# Designing a minibinder for ATPase subunit F

The target is subunit F of a bacterial V/A-type H+-transporting ATPase, a rotary enzyme that couples proton movement to ATP turnover.

Target sequence: MKMFLISDNTDTLTGMRLAGIEGIVLHQREEVLERLKQLIEDKDIGIILITELLAEKIRDELKEIRLSTATPIIVEIPDRHGSRRPLDFITGYIRESIGIKI

Its binding site is largely nonpolar and spans helices, strands and loops. The binder, 86 residues long, meets it with two helices.

Starting binder: MESEEEKEKRKRKRNQLIDNLLEAAEMIGKSIKKAEKKEEELRENADGDDDDDDKKLLRIFAEVVAILKYVEFELLELAEILMKQQ

Predicted starting complex, target first:
């Protein structure tokens, strides 16, 4: 499987590329949604990393994507603040992605 | 009411998610090692050269390693939670 980064800033992209993770810098929610649609259709991509700033702009769409497809795994990464709600975020992902509830 | 067939499908989906999370965490671990190696190489080549660009690059590496370790931990934690619910 491959990984792909969607970042709001170039420093994160620079560091991820040096770690062997390709990505793109985007700033507008419409650009992010367009690229996500392309990435979801790429069967080689198993993980998408997205910065929290961009994820917040598309929160409702992320929920829909997680419900409609099992892969890729979409992980929100902190840009500079560290993890605020890592377990709550992932628990919500499970409930929305695979329907484990009650 | 959920049929036995629907139960089995949900169990298979959960097991597949566990496998995907573990594979993803393994890939993140490889990226962490790659970033740590490049960070070490940069420190060795920057001996006594106090270039601002080198300092910024080292800071970027440290931040990315921290982010990737956070992601690795989260993926493994989620996989563990799912395995315990079996």
């Amino acid at each position: 499987m491959k990984m792909f980064l969607i970042s709001d800033n170039t420093d994160t992209l620079t560091g991820m590329r040096l770690a062997g993770i390709e990505g793109i810098v985007l700033h507008q929610r419409e650009e992010v949604l367009e690229r996500l649609k392309q990435l979801i259709e790429d069967k080689d991509i198993g993980i998408i990393l997205i910065t929290e700033l961009l994820a917040e702009k598309i929160r409702d769409e992320l929920k829909e994507i997680r419900l409609s497809t099992a892969t890729p795994i979409i992980v929100e990464i902190p840009d500079r603040h560290g993890s605020r709600r890592p377990l709550d975020f992932i628990t919500g992902y499970i409930r929305e992605s695979i329907g484990i509830k009650i | 009411m959920e049929s036995e067939e629907e139960k089995e499908k949900r169990k298979r989906k959960r097991n597949q998610l566990i496998d995907n999370l573990l594979e993803a965490a393994e890939m993140i671990g490889k990226s962490i090692k790659k970033a740590e190696k490049k960070e070490e190489e940069l420190r060795e080549n920057a001996d006594g050269d106090d270039d601002d660009d080198d300092k910024k690059l080292l800071r970027i590496f440290a931040e990315v390693v921290a982010i990737l370790k956070y992601v690795e931990f989260e993926l493994l934690e989620l996989a563990e939670i799912l395995m315990k619910q079996q």

All structures and binding effects here are computed, not measured, and may be mistaken. Each trial edits the template, meaning the best design so far. Residues belong to the binder unless marked as the target's.

## Trial 1: E23W+M27Y+K56Y

What do three aromatic side chains do?

Result: Predicted binding is weaker. W23 adds target I47 to its contact with target M1, while Y27 trades M1 for target K2. Y56 hydrogen-bonds to target D11 but gives up lysine's salt bridge, a possible cost.

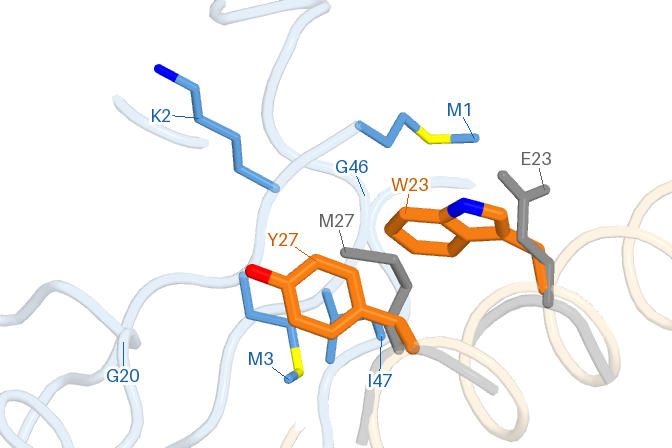
M27Y and E23W near target M1, K2, M3 and I47, with old side chains gray, new ones orange and target residues blue. Dashes in these pictures mark polar contacts in a single prediction; the discussion ignores those that don't recur across predictions.

## Trial 2: M27L+S31A+L42Y

How do these helix 1 edits fare?

Result: This is a better predicted binder and becomes the template. L27 still rests on target M1 and M3, and A31 on target I21, while Y42 makes no lasting contact. Alanine favors helices and may suit its nonpolar neighbor better than serine, though no edit is tested alone.

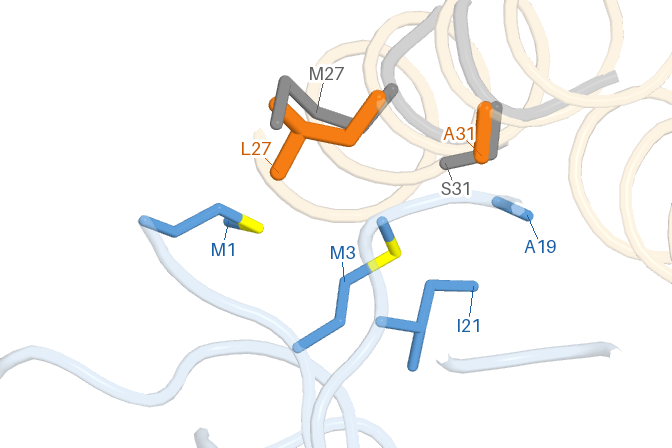
S31A and M27L with target M1, M3, A19 and I21.

## Trial 3: E23D+E74P

What follows from a shorter acid and a proline in helix 2?

Result: Predicted binding weakens. D23 keeps target M1, but position 74 shifts from target P86 and F89 to target L87 and I90. Proline lacks a backbone NH and may distort the helix.

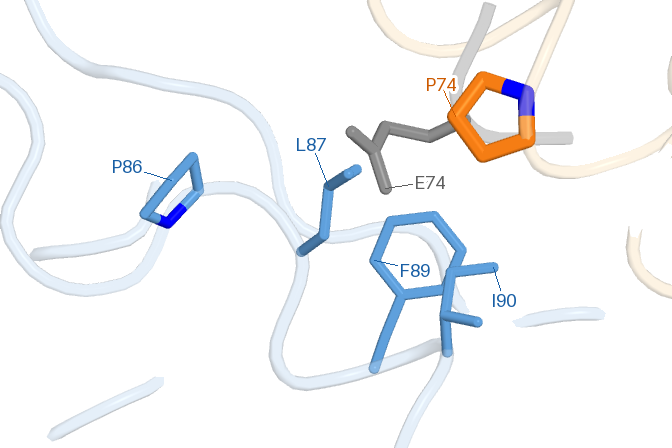
E74P with target P86, L87, F89 and I90.

## Trial 4: L21M+A31P+E63D

And if the proline goes into helix 1?

Result: Predicted binding is about the same. P31 touches target A19 as well as I21, and M21 reaches target Y93. However, D63 only grazes target R80, and A35 loses target A19, so gains and losses may cancel.

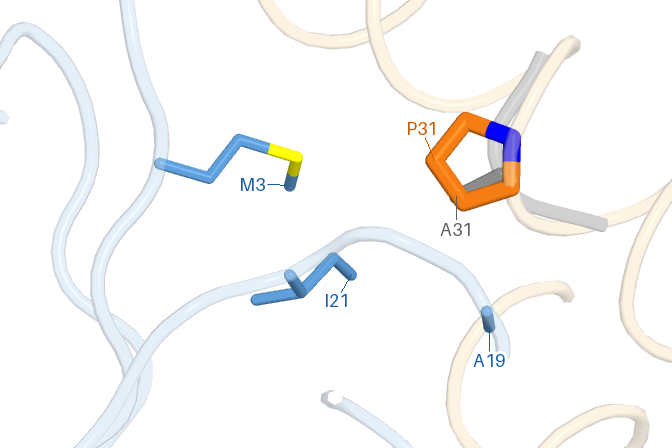
A31P with target M3, A19 and I21.

## Trial 5: K34R+M83K

What do an arginine and a lysine change?

Result: Little changes in predicted binding. R34 adds a hydrogen bond to the backbone of target A19, while neighboring K38 loses target L18. Position 83 has no stable contact either way.

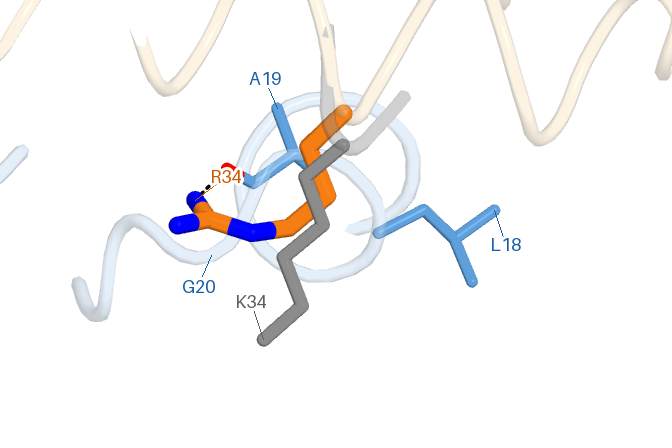
K34R with target L18, A19 and G20.

## Trial 6: R10N+E23R+L68R

What happens when one arginine leaves and two arrive?

Result: The design is a far poorer predicted binder. N10 touches target I100, and R23 stays on target M1. R68 inherits leucine's place against target M16 and I21, and burying a charge among these greasy side chains is the likeliest cost.

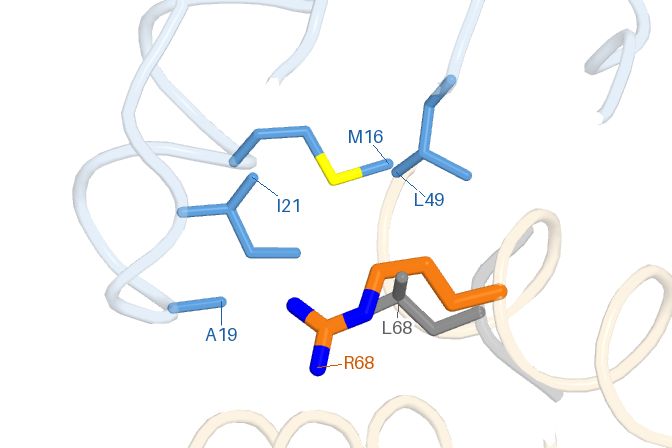
L68R with target M16, A19, I21 and L49.

## Trial 7: E23K+I67L

How does a charge reversal pair with a change of branching?

Result: Predicted binding is weaker. K23 still meets target M1, but L67 leaves target M16 and I77 for target P78. Isoleucine's shape may fit better, although the reversed charge could also matter.

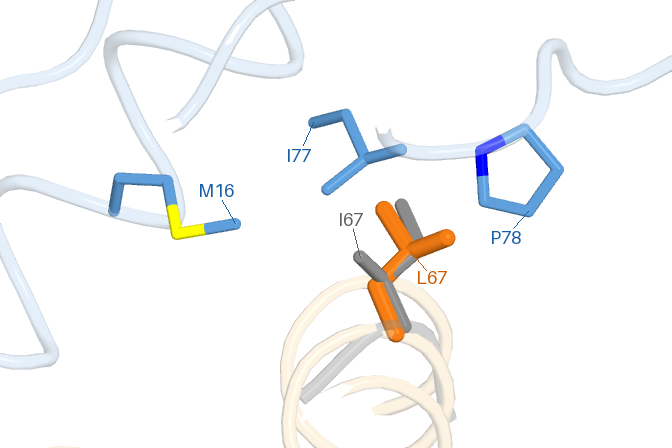
I67L with target M16, I77 and P78.

## Trial 8: N20A+V64T

What if one position loses a polar group and another gains one?

Result: Predicted binding is stronger, making this the new template. A20 keeps target I73, whose hydrocarbon side chain may prefer alanine to asparagine. T64, shaped much like valine, stays on target G15 and M16. Elsewhere, K13 gains hydrogen bonds to the backbone of target L67 and S97.

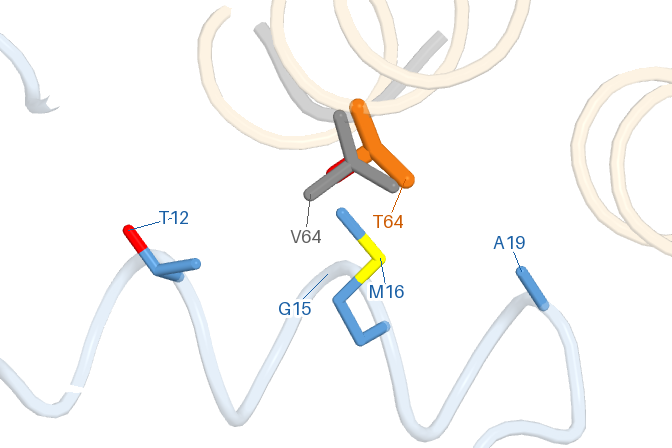
V64T with target T12, G15, M16 and A19.

## Trial 9: A35E+L82M

What do a glutamate and a methionine bring?

Result: Predicted binding holds level. E35 reaches target L18 and hydrogen-bonds to the backbone of target A19. M82 only brushes target I94, where leucine sat firmly, perhaps offsetting that gain.

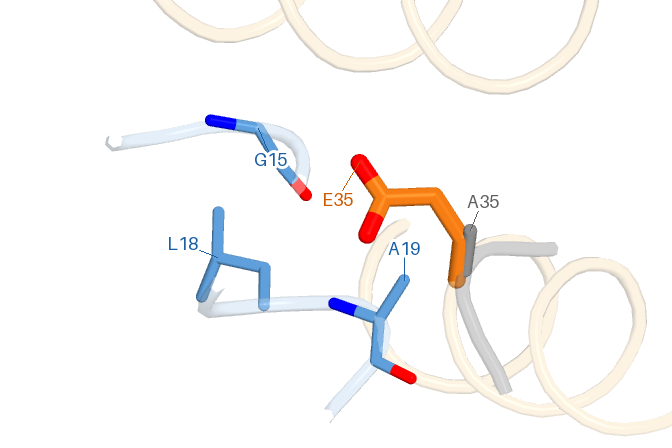
A35E with target G15, L18 and A19.

## Trial 10: L21T+A35M+K38A

What comes of shrinking two side chains and enlarging another?

Result: The design is a comparable predicted binder. T21 nearly loses target I73, and A38 lets go of target L18. M35 spreads over target G15, L18 and A19, possibly compensating.

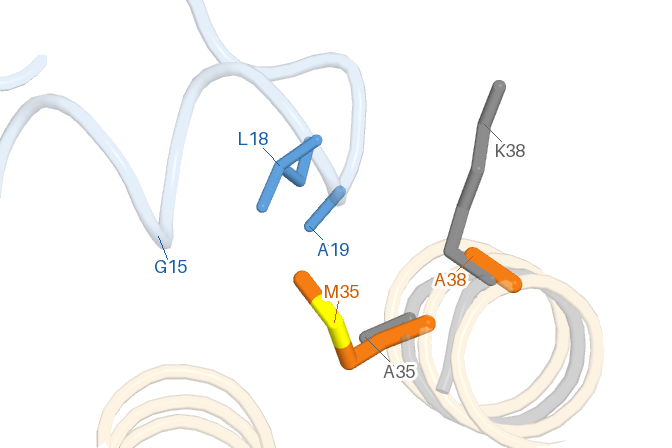
A35M and K38A with target G15, L18 and A19.

## Trial 11: L17A+F61E

What happens when two large nonpolar residues are replaced?

Result: Predicted binding barely moves. A17 gives up contacts that were already faint. E61 keeps target L18 and adds target G15, suggesting that this spot can accommodate a charge.

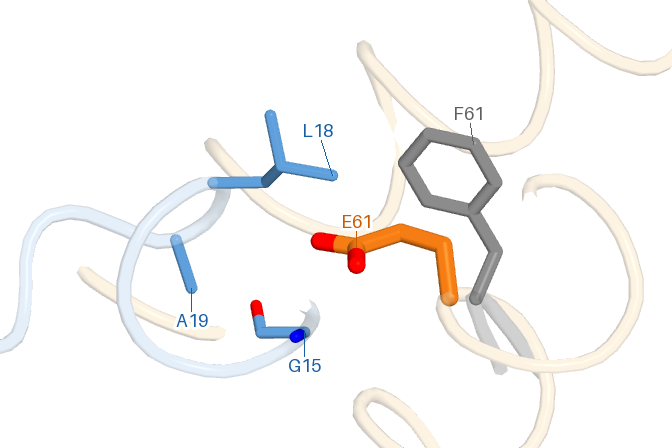
F61E with target G15, L18 and A19.

## Trial 12: L17F+L21E+L27V

How does helix 1 respond to three leucine replacements?

Result: A poorer predicted binder emerges. F17 gains target Y93, but E21 sets a charge against nonpolar target I73, and the shorter V27 loses target M1. Either could be responsible. K13 also loses its backbone hydrogen bonds, but that happens in trial 11 without a predicted penalty.

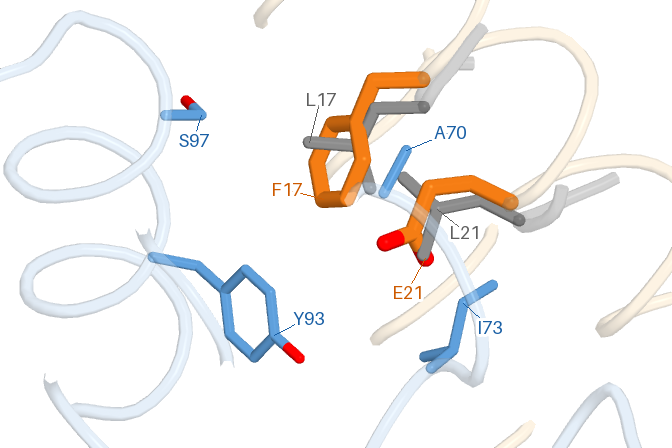
L17F and L21E with target A70, I73, Y93 and S97.

## Trial 13: K38R+E77R+I81M

What do two arginines and a methionine do?

Result: Predicted binding stays similar. R38 hydrogen-bonds to the backbone of target R17 and L18. Position 77 still only skims target I90, and M81 keeps target I94 while losing I90.

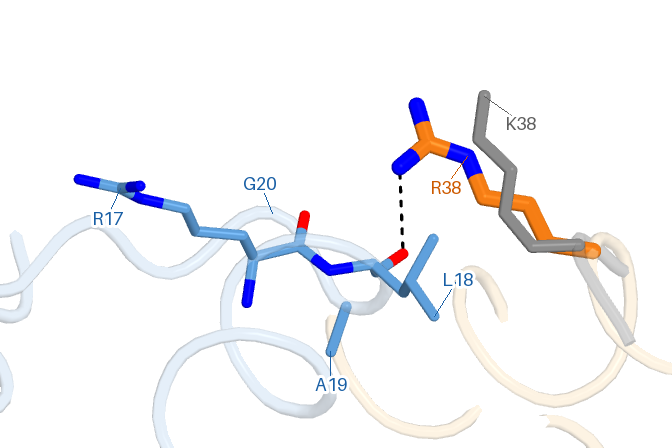
K38R with target R17, L18, A19 and G20.

## Trial 14: K38L+I60Q+Q85F

How do swaps between polar and nonpolar residues play out?

Result: There is no clear change in predicted binding. Q60 hydrogen-bonds to the backbone of target D11 and keeps target T14, both polar neighbors. F85 settles on target I98, while L38 hardly reaches target L18.

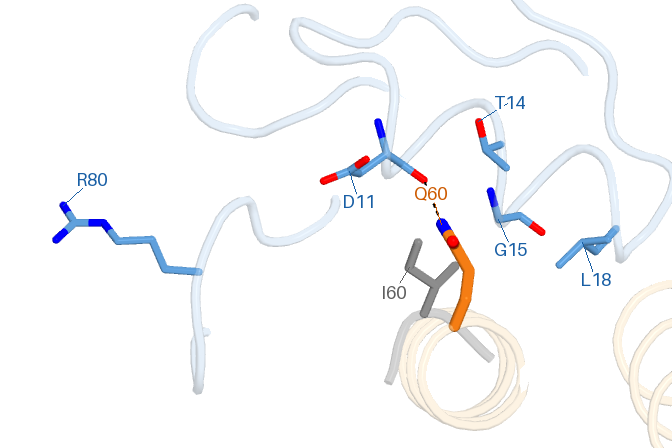
I60Q with target D11, T14, G15, L18 and R80.

## Trial 15: L27R+I28W

What about arginine and tryptophan side by side?

Result: Predicted binding is much weaker. R27 trades nonpolar contact with target M1 and M3 for a hydrogen bond to M1's backbone. W28 adds target L49 to M3 and I47, but A31 loses target I21. The bulky ring may be prying the surfaces apart.

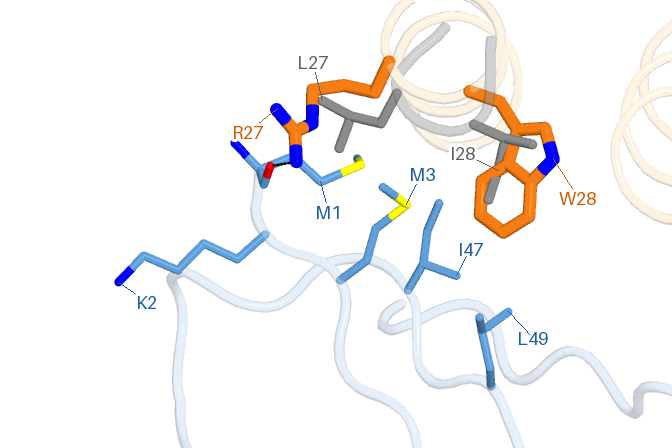
I28W and L27R with target M1, K2, M3, I47 and L49.

## Trial 16: K34I+K38R+L68M

What follows when both lysines change along with a leucine?

Result: Predicted binding is essentially unchanged. I34 keeps target A19, and R38 hydrogen-bonds to the backbone of target L18. M68 holds target M16 and adds A19. Unlike arginine in trial 6, it keeps this position nonpolar, which may explain why it is tolerated.

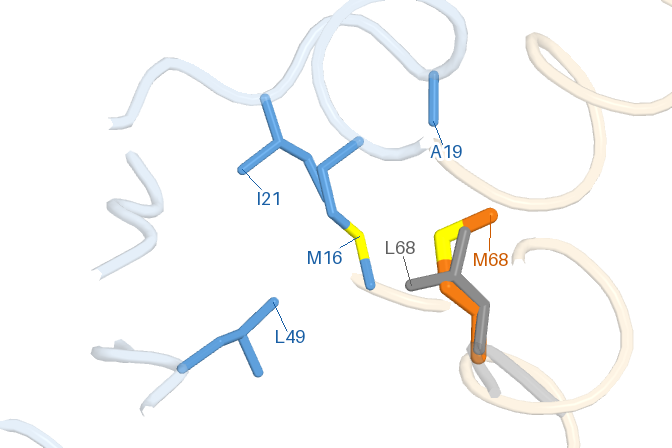
L68M with target M16, A19, I21 and L49.

## Trial 17: V71I+I81M

How do two conservative helix 2 edits fare?

Result: The design matches the template as a predicted binder. I71 keeps target V75 but loses target L49, and M81 retains target I90 and I94. Both positions stay hydrophobic.

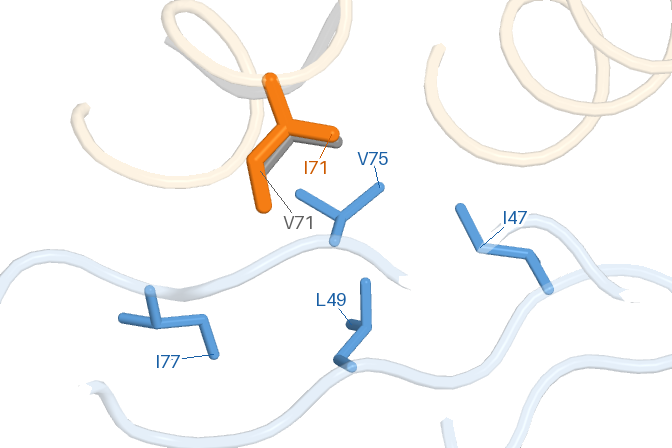
V71I with target I47, L49, V75 and I77.

## Trial 18: E74L+Q85V

What if two polar residues become aliphatic?

Result: Predicted binding strengthens, and the edits enter the template. Where glutamate met only target I90, L74 also covers target P86 and F89. V85, in a loop, just brushes target I100 and I102, so leucine on this nonpolar patch is the likelier cause.

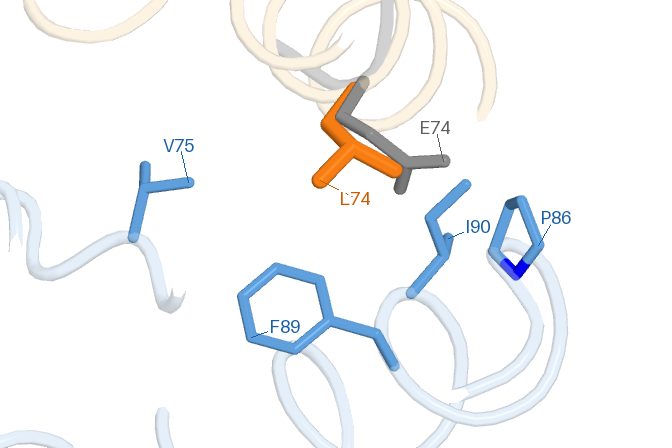
E74L with target V75, P86, F89 and I90.

## Trial 19: A24F+E63D+F73N

What happens when one phenylalanine is added and another removed?

Result: This is a poorer predicted binder. F24 extends from target I47 to target M1 and G46, apparently displacing E23 and L27 from M1. N73 loses target P86, and position 63 has no lasting contact before or after.

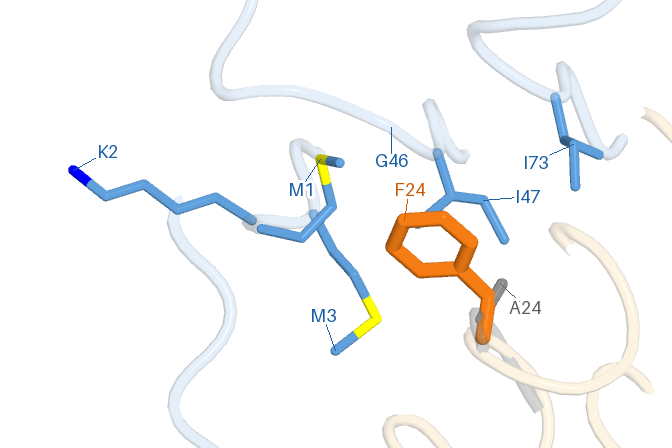
A24F with target M1, K2, M3, G46, I47 and I73.

## The final design

The best design comes from trial 18 and carries M27L+S31A+L42Y, N20A+V64T and E74L+Q85V. It is a far better predicted binder than the start, and its modelled interface is confident.

Final binder: MESEEEKEKRKRKRNQLIDALLEAAELIGKAIKKAEKKEEEYRENADGDDDDDDKKLLRIFAETVAILKYVEFLLLELAEILMKVQ

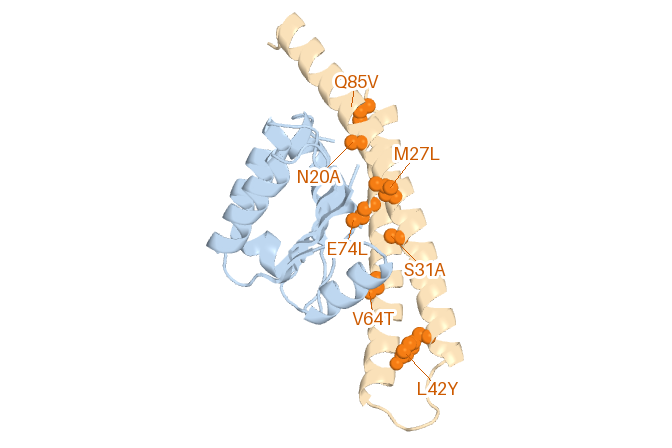
The final complex, with the target pale blue, the binder pale orange and side chains that differ from the start as orange spheres.

## What this target wants

The predictions favor a mostly nonpolar face across both helices, although grouped edits leave each residue's share uncertain.

On helix 1, they favor alanine at 20, 24 and 31, against target I73, I47 and I21 respectively. Medium aliphatic side chains suit 27 and 28, over target M1, M3 and I47. Every replacement of E23 appears in a poorer predicted binder, so keeping it is prudent.

On helix 2, they favor T64, I67 and leucine or methionine at 68 around target M16, with valine or isoleucine at 71 on target V75. F73, L74, L78 and I81 cover the nonpolar patch around target P86, F89, I90 and I94. K56 supplies a salt bridge to target D11.

Positions 34, 35, 38, 60 and 61 accept varied chemistry, and added hydrogen bonds in this region bring no clear predicted gain. The predictions argue against charges at 21, 27 and 68, large aromatics at 24, 27 and 28, and proline at 74.